Scientist: Which surface of the target does the binder cover?

Colleague: The target is UPF0235 protein BHV28_11130 from Tokpelaia, possibly one domain of it. The binder lies across several strands and their neighboring loops, where charged side chains mingle with small glycines and alanines.

Scientist: The target sequence is: MFYREEKDGLTLFVRLTPKAAKDTIVGVEETGDGKSHLSVRIRAVPEDGKANKALIKFLAKEMKIPASAFQLAAGATARLKQLHISGHAGEIAQRFADKLK

The starting design, an 89-residue minibinder, is: SERAERFINFRASDIRELVEVYPEVSGINADGAVEIAKKDAKAAIEFIKKLYDQIENLVKGASEKDRKEIEEFLREERGFLQAFYNRLQ

Backbone model:
């Protein structure tokens, strides 16, 4: 599963592709190690945290969740990232599920 | 298998994205990878591996910044590819 429900929100597992042609949610990807990630492409360059900031802004807009609810929990300099999203975990998970239809 | 087809499809999709962004590798074509995977997952992996090798060679003529970006991408993707290959039984 590309996310884990927490008491205070949801941890999202993301594979980020920076410097992409267009901001887009590609889909759920199983990487070769058997783990699943939400694959996201972002136009922003990777330097100085620009792609990380743009990733949060893009997902917040797409899910209609305040950007302030998002925290980069792991992977600041890696393409495989964990985002913590504060709020009701089941509701957040449903928003991602609806978008992936 | 559907799992192998999906895995290969994501690899091919990322290669198409790379080709769109980096002019030095614009001649690389990932089409047909999924069709190979329907018949032979290991053959599809070898096809993708050859594309990565071609990309790596072409990027030697790019700026140092673009070369490093593409080489980091290839390093990560080769790791995923090898791990998936090893899990095929």
């Amino acid at each position: 599963m590309f996310y884990r429900e927490e008491k205070d929100g949801l941890t999202l597992f993301v594979r980020l592709t920076p410097k992409a042609a267009k901001d887009t949610i590609v889909g759920v990807e199983e990487t070769g190690d058997g783990k699943s990630h939400l694959s996201v492409r972002i136009r922003a360059v990777p330097e100085d945290g620009k792609a990380n900031k743009a990733l949060i802004k893009f997902l917040a807009k797409e899910m209609k969740i305040p950007a302030s609810a998002f925290q980069l929990a792991a992977g600041a300099t890696a393409r495989l990232k964990q985002l913590h999203i504060s709020g009701h975990a089941g509701e957040i998970a449903q928003r991602f599920a609806d978008k992936l239809k | 298998s559907e799992r192998a087809e999906r895995f290969i499809n994501f690899r091919a999709s990322d290669i198409r994205e790379l080709v769109e962004v980096y002019p030095e590798v614009s001649g690389i074509n990932a089409d047909g990878a999924v069709e190979i995977a329907k018949k032979d997952a290991k053959a599809a992996i070898e096809f993708i591996k050859k594309l990565y090798d071609q990309i790596e060679n072409l990027v030697k003529g790019a700026s140092e910044k673009d070369r490093k970006e593409i080489e980091e991408f290839l390093r990560e993707e080769r790791g995923f590819l090898q791990a998936f290959y090893n899990r095929l039984q």

How do they meet?

Colleague: The binder's first helix runs over the target's Val26 to Gly32 stretch, Arg15, Arg41, Ala20 and Ala21. Its fourth helix reaches Lys19, Arg15, Arg79 and the region around Gly32. All structures and effects on binding here come from computation, not experiment.

Scientist: Each mutant is made from the best design so far and compared with it. What does Phe80Glu do in the binder's fourth helix?

Colleague: It is predicted to be tolerated, with little change, and is not kept. Phenylalanine rests against the target's Thr31 and Leu80. Glutamate keeps Thr31 and hydrogen-bonds to the target's Gly32 backbone, while binder Phe7 and Phe84 leave Gly32 and binder Asp66 loses its salt bridge to Lys19. The new bond may offset those losses.

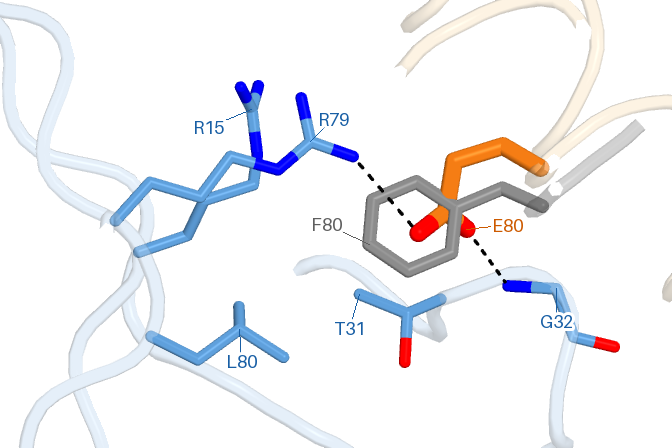
Phe80Glu near the target's Thr31, Gly32 and Leu80, with the old side chain gray, the new one orange and target residues blue. These views use one predicted model apiece and draw its polar contacts as dashes; a bond that most other predictions lack is treated as absent in the text.

Scientist: And Phe7Gly, in the first helix?

Colleague: That brings a large predicted loss. The ring covers the target's Thr31 and Gly32, and without it the binder cannot be placed reliably. Glycine offers no side chain to cover them and may also loosen the helix.

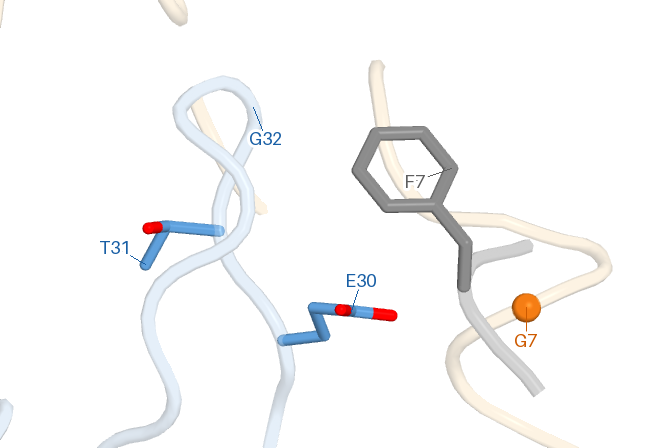
Phe7Gly beside the target's Glu30, Thr31 and Gly32.

Scientist: What about Phe47Lys, in the third helix?

Colleague: It gives a predicted gain and is carried forward. Neither side chain makes lasting contact with the target, so the interface does not explain it. An effect on the binder's own fold or charge is possible.

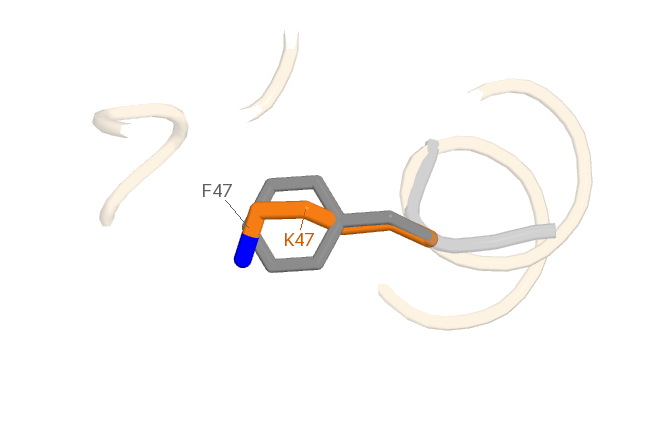
Phe47Lys, with no target residue close enough to be drawn.

Scientist: How does Ser13Glu fare in the first helix?

Colleague: It is predicted to be damaging. Serine hydrogen-bonds to the target's Arg41 through both backbone and side chain, but glutamate retains only the backbone bond. An acid beside an arginine sounds attractive, yet no salt bridge forms, perhaps because the geometry suits a short hydroxyl.

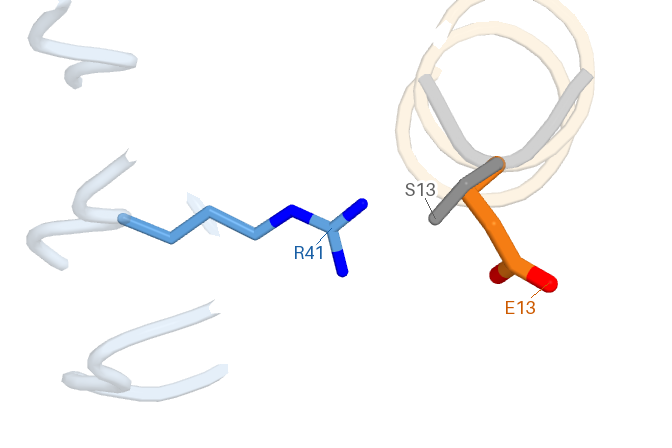
Ser13Glu next to the target's Arg41.

Scientist: What happens with Arg11Met, on the same helix?

Colleague: The predicted loss is large. Arginine forms a salt bridge with the target's Glu29, despite lying near the like-charged Arg15. Methionine leaves no trustworthy bound arrangement, suggesting that the positive charge is worth more than any repulsion costs.

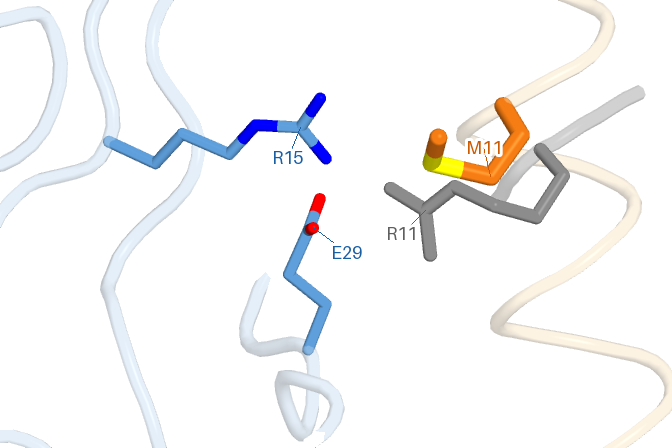
Arg11Met with the target's Arg15 and Glu29.

Scientist: And Phe73Tyr, in the fourth helix?

Colleague: Adding that hydroxyl is predicted to be damaging. Phenylalanine only grazes the target's Arg79, whereas tyrosine settles against it. However, binder Phe80 loses contact with Arg15, binder Ala83 leaves Gly32, and binder Asp14 comes near the target's like-charged Glu29. These shifts may outweigh the closer local fit.

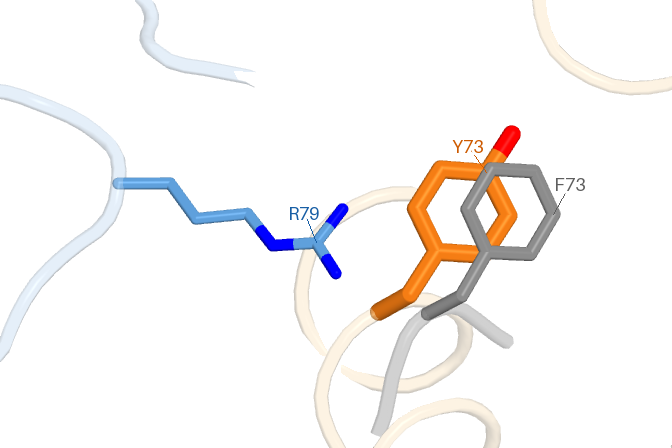
Phe73Tyr beside the target's Arg79.

Scientist: What does Phe7Gly do now that the binder carries Lys47?

Colleague: Again there is a large predicted loss. Here the ring lies against the target's Gly32, and removing it once more leaves the binder's position uncertain. Lys47 does not appear to compensate.

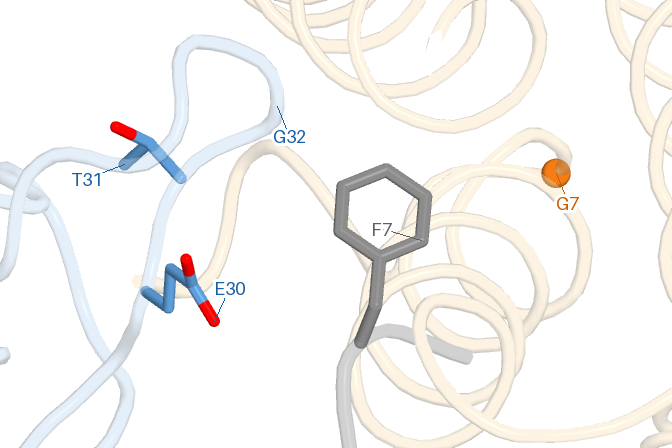
Phe7Gly laid onto the earlier design's pose, near the target's Glu30, Thr31 and Gly32.

Scientist: What is the result of Glu77Pro, in the fourth helix?

Colleague: A predicted loss. Both residues merely brush the target's Arg15. Binder Glu76 switches its salt bridge from Arg79 to Arg15, binder Phe73 picks up the target's Thr17, and binder Val21 leaves Ala20. Proline lacks the backbone hydrogen that a helix uses for bonding, so distortion could underlie this rearrangement.

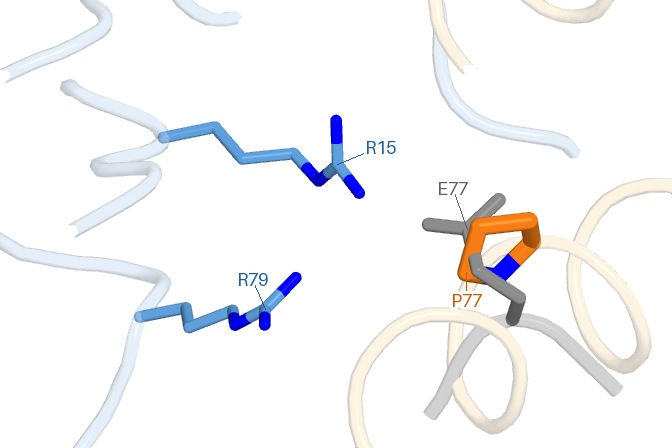
Glu77Pro with the target's Arg15 and Arg79.

Scientist: How about Phe10Arg, in the first helix?

Colleague: This mutation is predicted to be severely damaging. The ring lies across the target's strand from Val26 to Glu29 and touches Ser39. With arginine, no dependable complex emerges. A long, positive side chain may fit poorly on this patch, close to the target's Arg15.

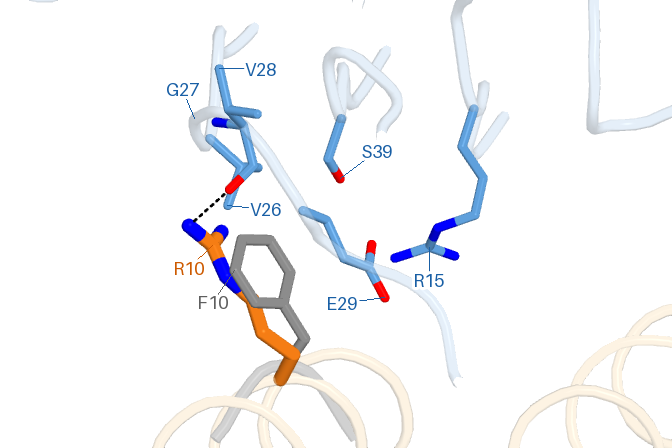
Phe10Arg over the target's Val26 to Glu29, with Arg15 and Ser39.

Scientist: What does Glu69Phe do in the fourth helix?

Colleague: It is predicted to be advantageous, and joins Lys47 in the best design so far. Glutamate pairs with the target's Lys19 but sits near its negative Glu47. Phenylalanine instead nestles against the target's Pro18 and Pro46. Elsewhere, binder Tyr22 meets Lys19, binder Phe73 replaces Glu76 in lying against Arg79, and binder Phe80 leaves Arg15. Proline rings make good partners for aromatics, so that fit and the relief of repulsion plausibly repay the lost salt bridge.

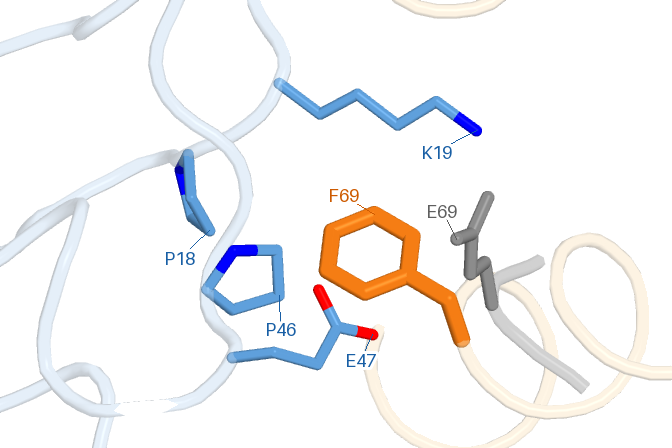
Glu69Phe among the target's Pro18, Lys19, Pro46 and Glu47.

Scientist: And Phe80Asn, farther along that helix?

Colleague: The result is a predicted gain, so Asn80 stays. The ring's contacts with the target's Thr31 and Leu80 give way to a hydrogen bond with the Gly32 backbone, although binder Glu77 and Arg87 lose salt bridges to Arg15 and Glu30. Glutamate reached the same backbone without a net benefit. A shorter, neutral amide may suit this loop better, though the two mutants have different backgrounds.

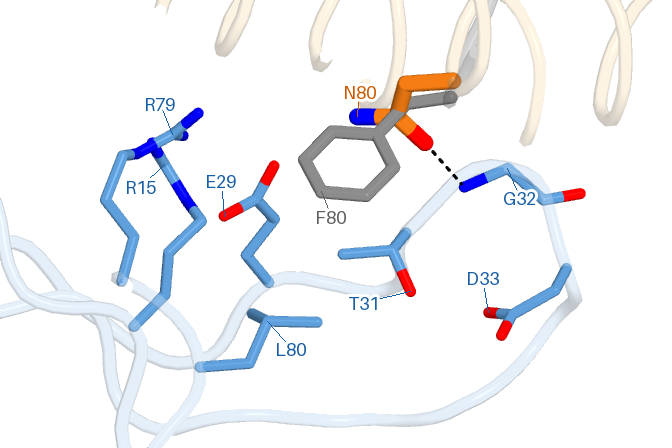
Phe80Asn near the target's Thr31, Gly32, Asp33 and Leu80.

Scientist: What about Phe7Asn?

Colleague: Asparagine here causes a large predicted loss. The ring's cover over the target's Thr31 and Gly32 is removed, and the binder has no well-defined placement. Together with glycine, this suggests that the position needs a broad nonpolar surface.

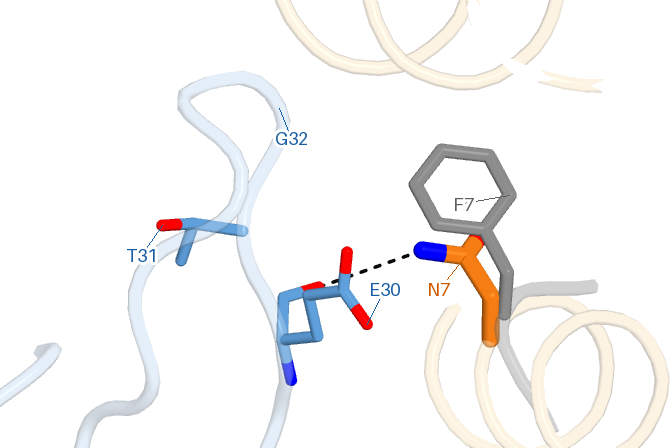
Phe7Asn beside the target's Glu30, Thr31 and Gly32.

Scientist: How does Arg11Glu turn out?

Colleague: Reversing the charge is predicted to be highly damaging. The salt bridge with the target's Glu29 becomes a meeting of like charges, and binder Asp14 also ends up near Glu29. New contacts from binder Phe69 to Lys19 and Glu76 to Arg79 do not make up for it. As with methionine, losing the positive charge seems costly.

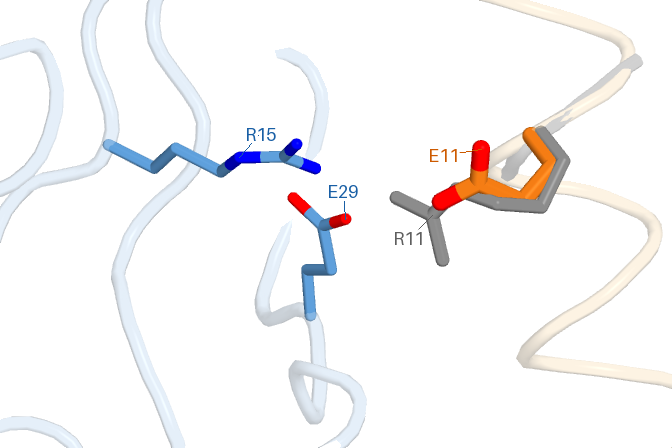
Arg11Glu with the target's Arg15 and Glu29.

Scientist: And Ser13Asp?

Colleague: That is a predicted loss. Like glutamate, aspartate keeps the backbone hydrogen bond to the target's Arg41 but drops the one from the side chain. Neither length of acid appears able to stand in for serine's hydroxyl.

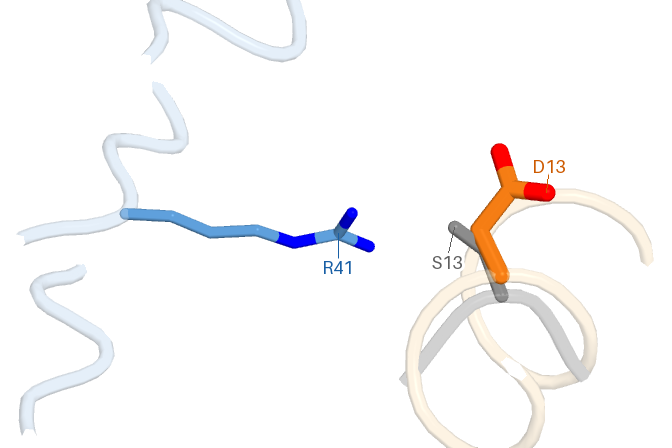
Ser13Asp next to the target's Arg41.

Scientist: What comes of Phe10Gln?

Colleague: It is predicted to be tolerated, with no clear change, so Phe10 remains. Of the target's Val26 to Glu29 stretch, glutamine touches only Glu29. Binder Arg11 loses its salt bridge there and binder Phe84 leaves Gly32, while binder Glu77 regains a bridge to Arg15, which may compensate. The ring thus seems replaceable, and arginine's problem may be its charge or length. This mutant also cautions against explaining Arg11 by its salt bridge alone.

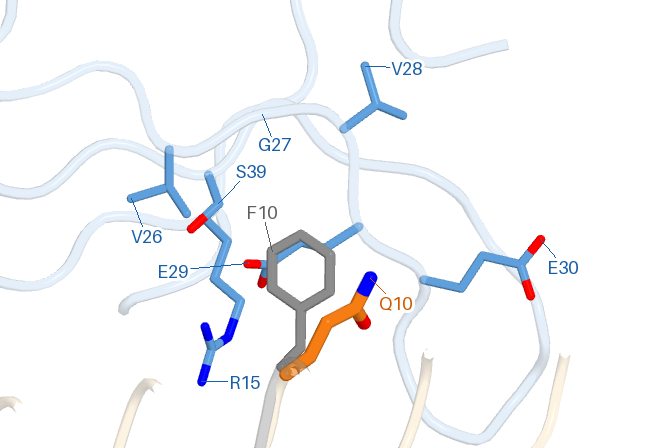
Phe10Gln over the target's Val26 to Glu29, with Arg15 and Ser39.

Scientist: What about Tyr22Asp, in the loop after the first helix?

Colleague: A large loss is predicted. Tyrosine leans against the target's Lys19. Although aspartate could in principle pair with lysine, no convincing complex results. The ring may also support the binder's own structure, but the contacts cannot establish that.

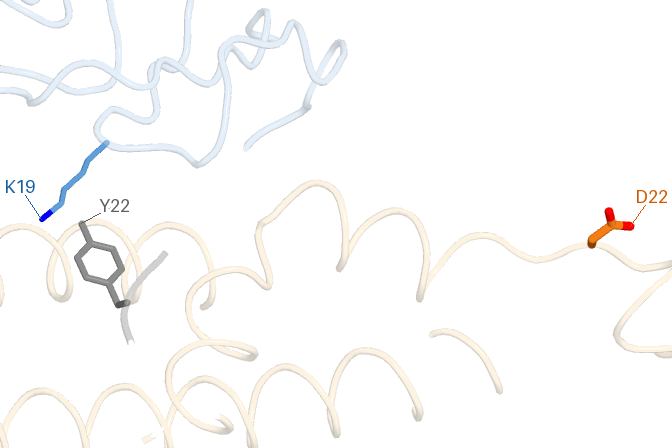
Tyr22Asp laid onto the earlier design's pose, beside the target's Lys19.

Scientist: How does Glu17Met + Ala41Pro fare, in the first and third helices?

Colleague: The pair is predicted to be advantageous, and both are kept. Methionine preserves glutamate's contact with the target's Ala20 and Arg41, but gives up the salt bridge to Arg41 and a hydrogen bond to the Ala21 backbone. Binder position 41 makes no persistent target contact with either residue.

Elsewhere, binder Phe10 reaches Ser39, Phe69 takes over from Tyr22 against Lys19, Glu76 takes over from Phe73 against Arg79, and Val21 leaves Ala20. Methionine may suit the alanine and the arginine's hydrocarbon stem, but neither mutation appears alone, so the credit cannot be assigned.

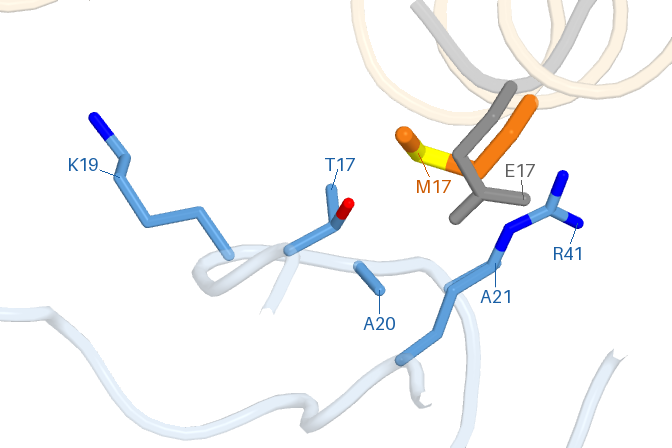
Glu17Met near the target's Ala20, Ala21 and Arg41.

Scientist: What does Glu76Tyr do in the fourth helix?

Colleague: It produces a large predicted loss. Glutamate both lies along the target's Arg79 and forms a salt bridge with it, while tyrosine keeps only the surface contact. Binder Glu77 also abandons Arg79 for Arg15, and binder Arg87 pairs with Glu30. Leaving Arg79 without these acidic partners is a likely cause.

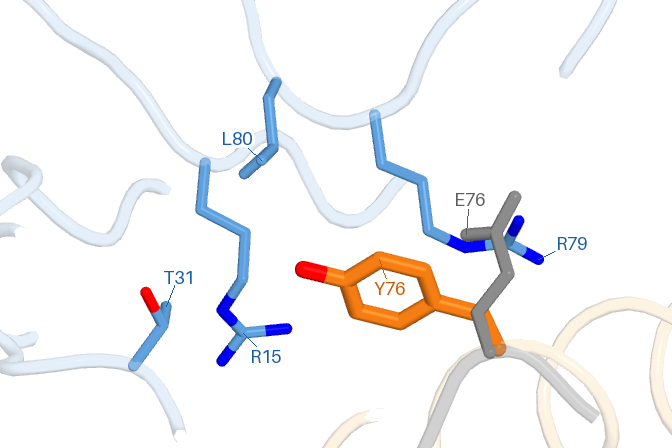
Glu76Tyr near the target's Arg15, Arg79 and Leu80.

Scientist: And Asp14Asn, in the first helix?

Colleague: It is predicted to be strongly damaging. Aspartate forms salt bridges with the target's Arg15 and Arg41, whereas asparagine only hydrogen-bonds to Arg41. The fourth helix's contacts also shift, with binder Glu77 moving from Arg79 to Arg15 and binder Phe84 losing its backbone bond to Gly32. Since the two side chains are so similar in shape, charge is probably what matters.

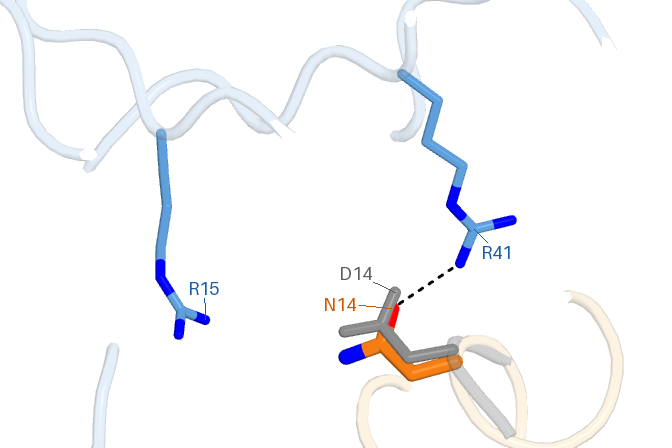
Asp14Asn with the target's Arg15 and Arg41.

Scientist: Which design is best overall?

Colleague: The one carrying Glu17Met + Ala41Pro + Phe47Lys + Glu69Phe + Phe80Asn. It shows a large predicted gain over the start, with a confidently modelled interface. Its sequence is: SERAERFINFRASDIRMLVEVYPEVSGINADGAVEIAKKDPKAAIEKIKKLYDQIENLVKGASEKDRKFIEEFLREERGNLQAFYNRLQ

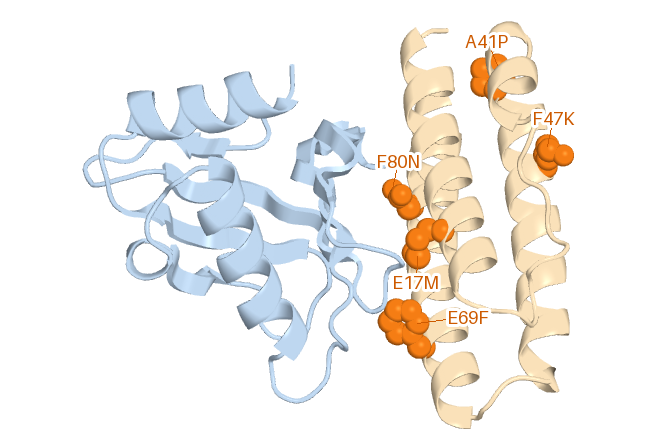
The whole final complex, with the target pale blue, the binder pale orange and side chains that differ from the start as orange spheres.

Scientist: So what does this target want from a binder?

Colleague: On the first helix, the predictions favor a broad nonpolar side chain at position 7 over the target's Thr31 and Gly32, a positive one at 11 near Glu29, serine at 13 beside Arg41, and an acid at 14 between Arg15 and Arg41. Position 10 accepts phenylalanine or glutamine.

On the fourth helix, they favor an aromatic at 69 by the target's Pro18, an acid at 76 facing Arg79, and a small neutral amide at 80 for the Gly32 backbone. They also favor keeping the binder's Tyr22 and Lys47, for reasons the contacts leave unclear, and Met17 with Pro41 as a pair.

They argue against shrinking binder position 7, removing the charges at 11, 14 or 76, and placing arginine at 10, tyrosine at 73 or proline at 77. Acids at 13 and 22 are disfavored too, even with a positive target residue next door.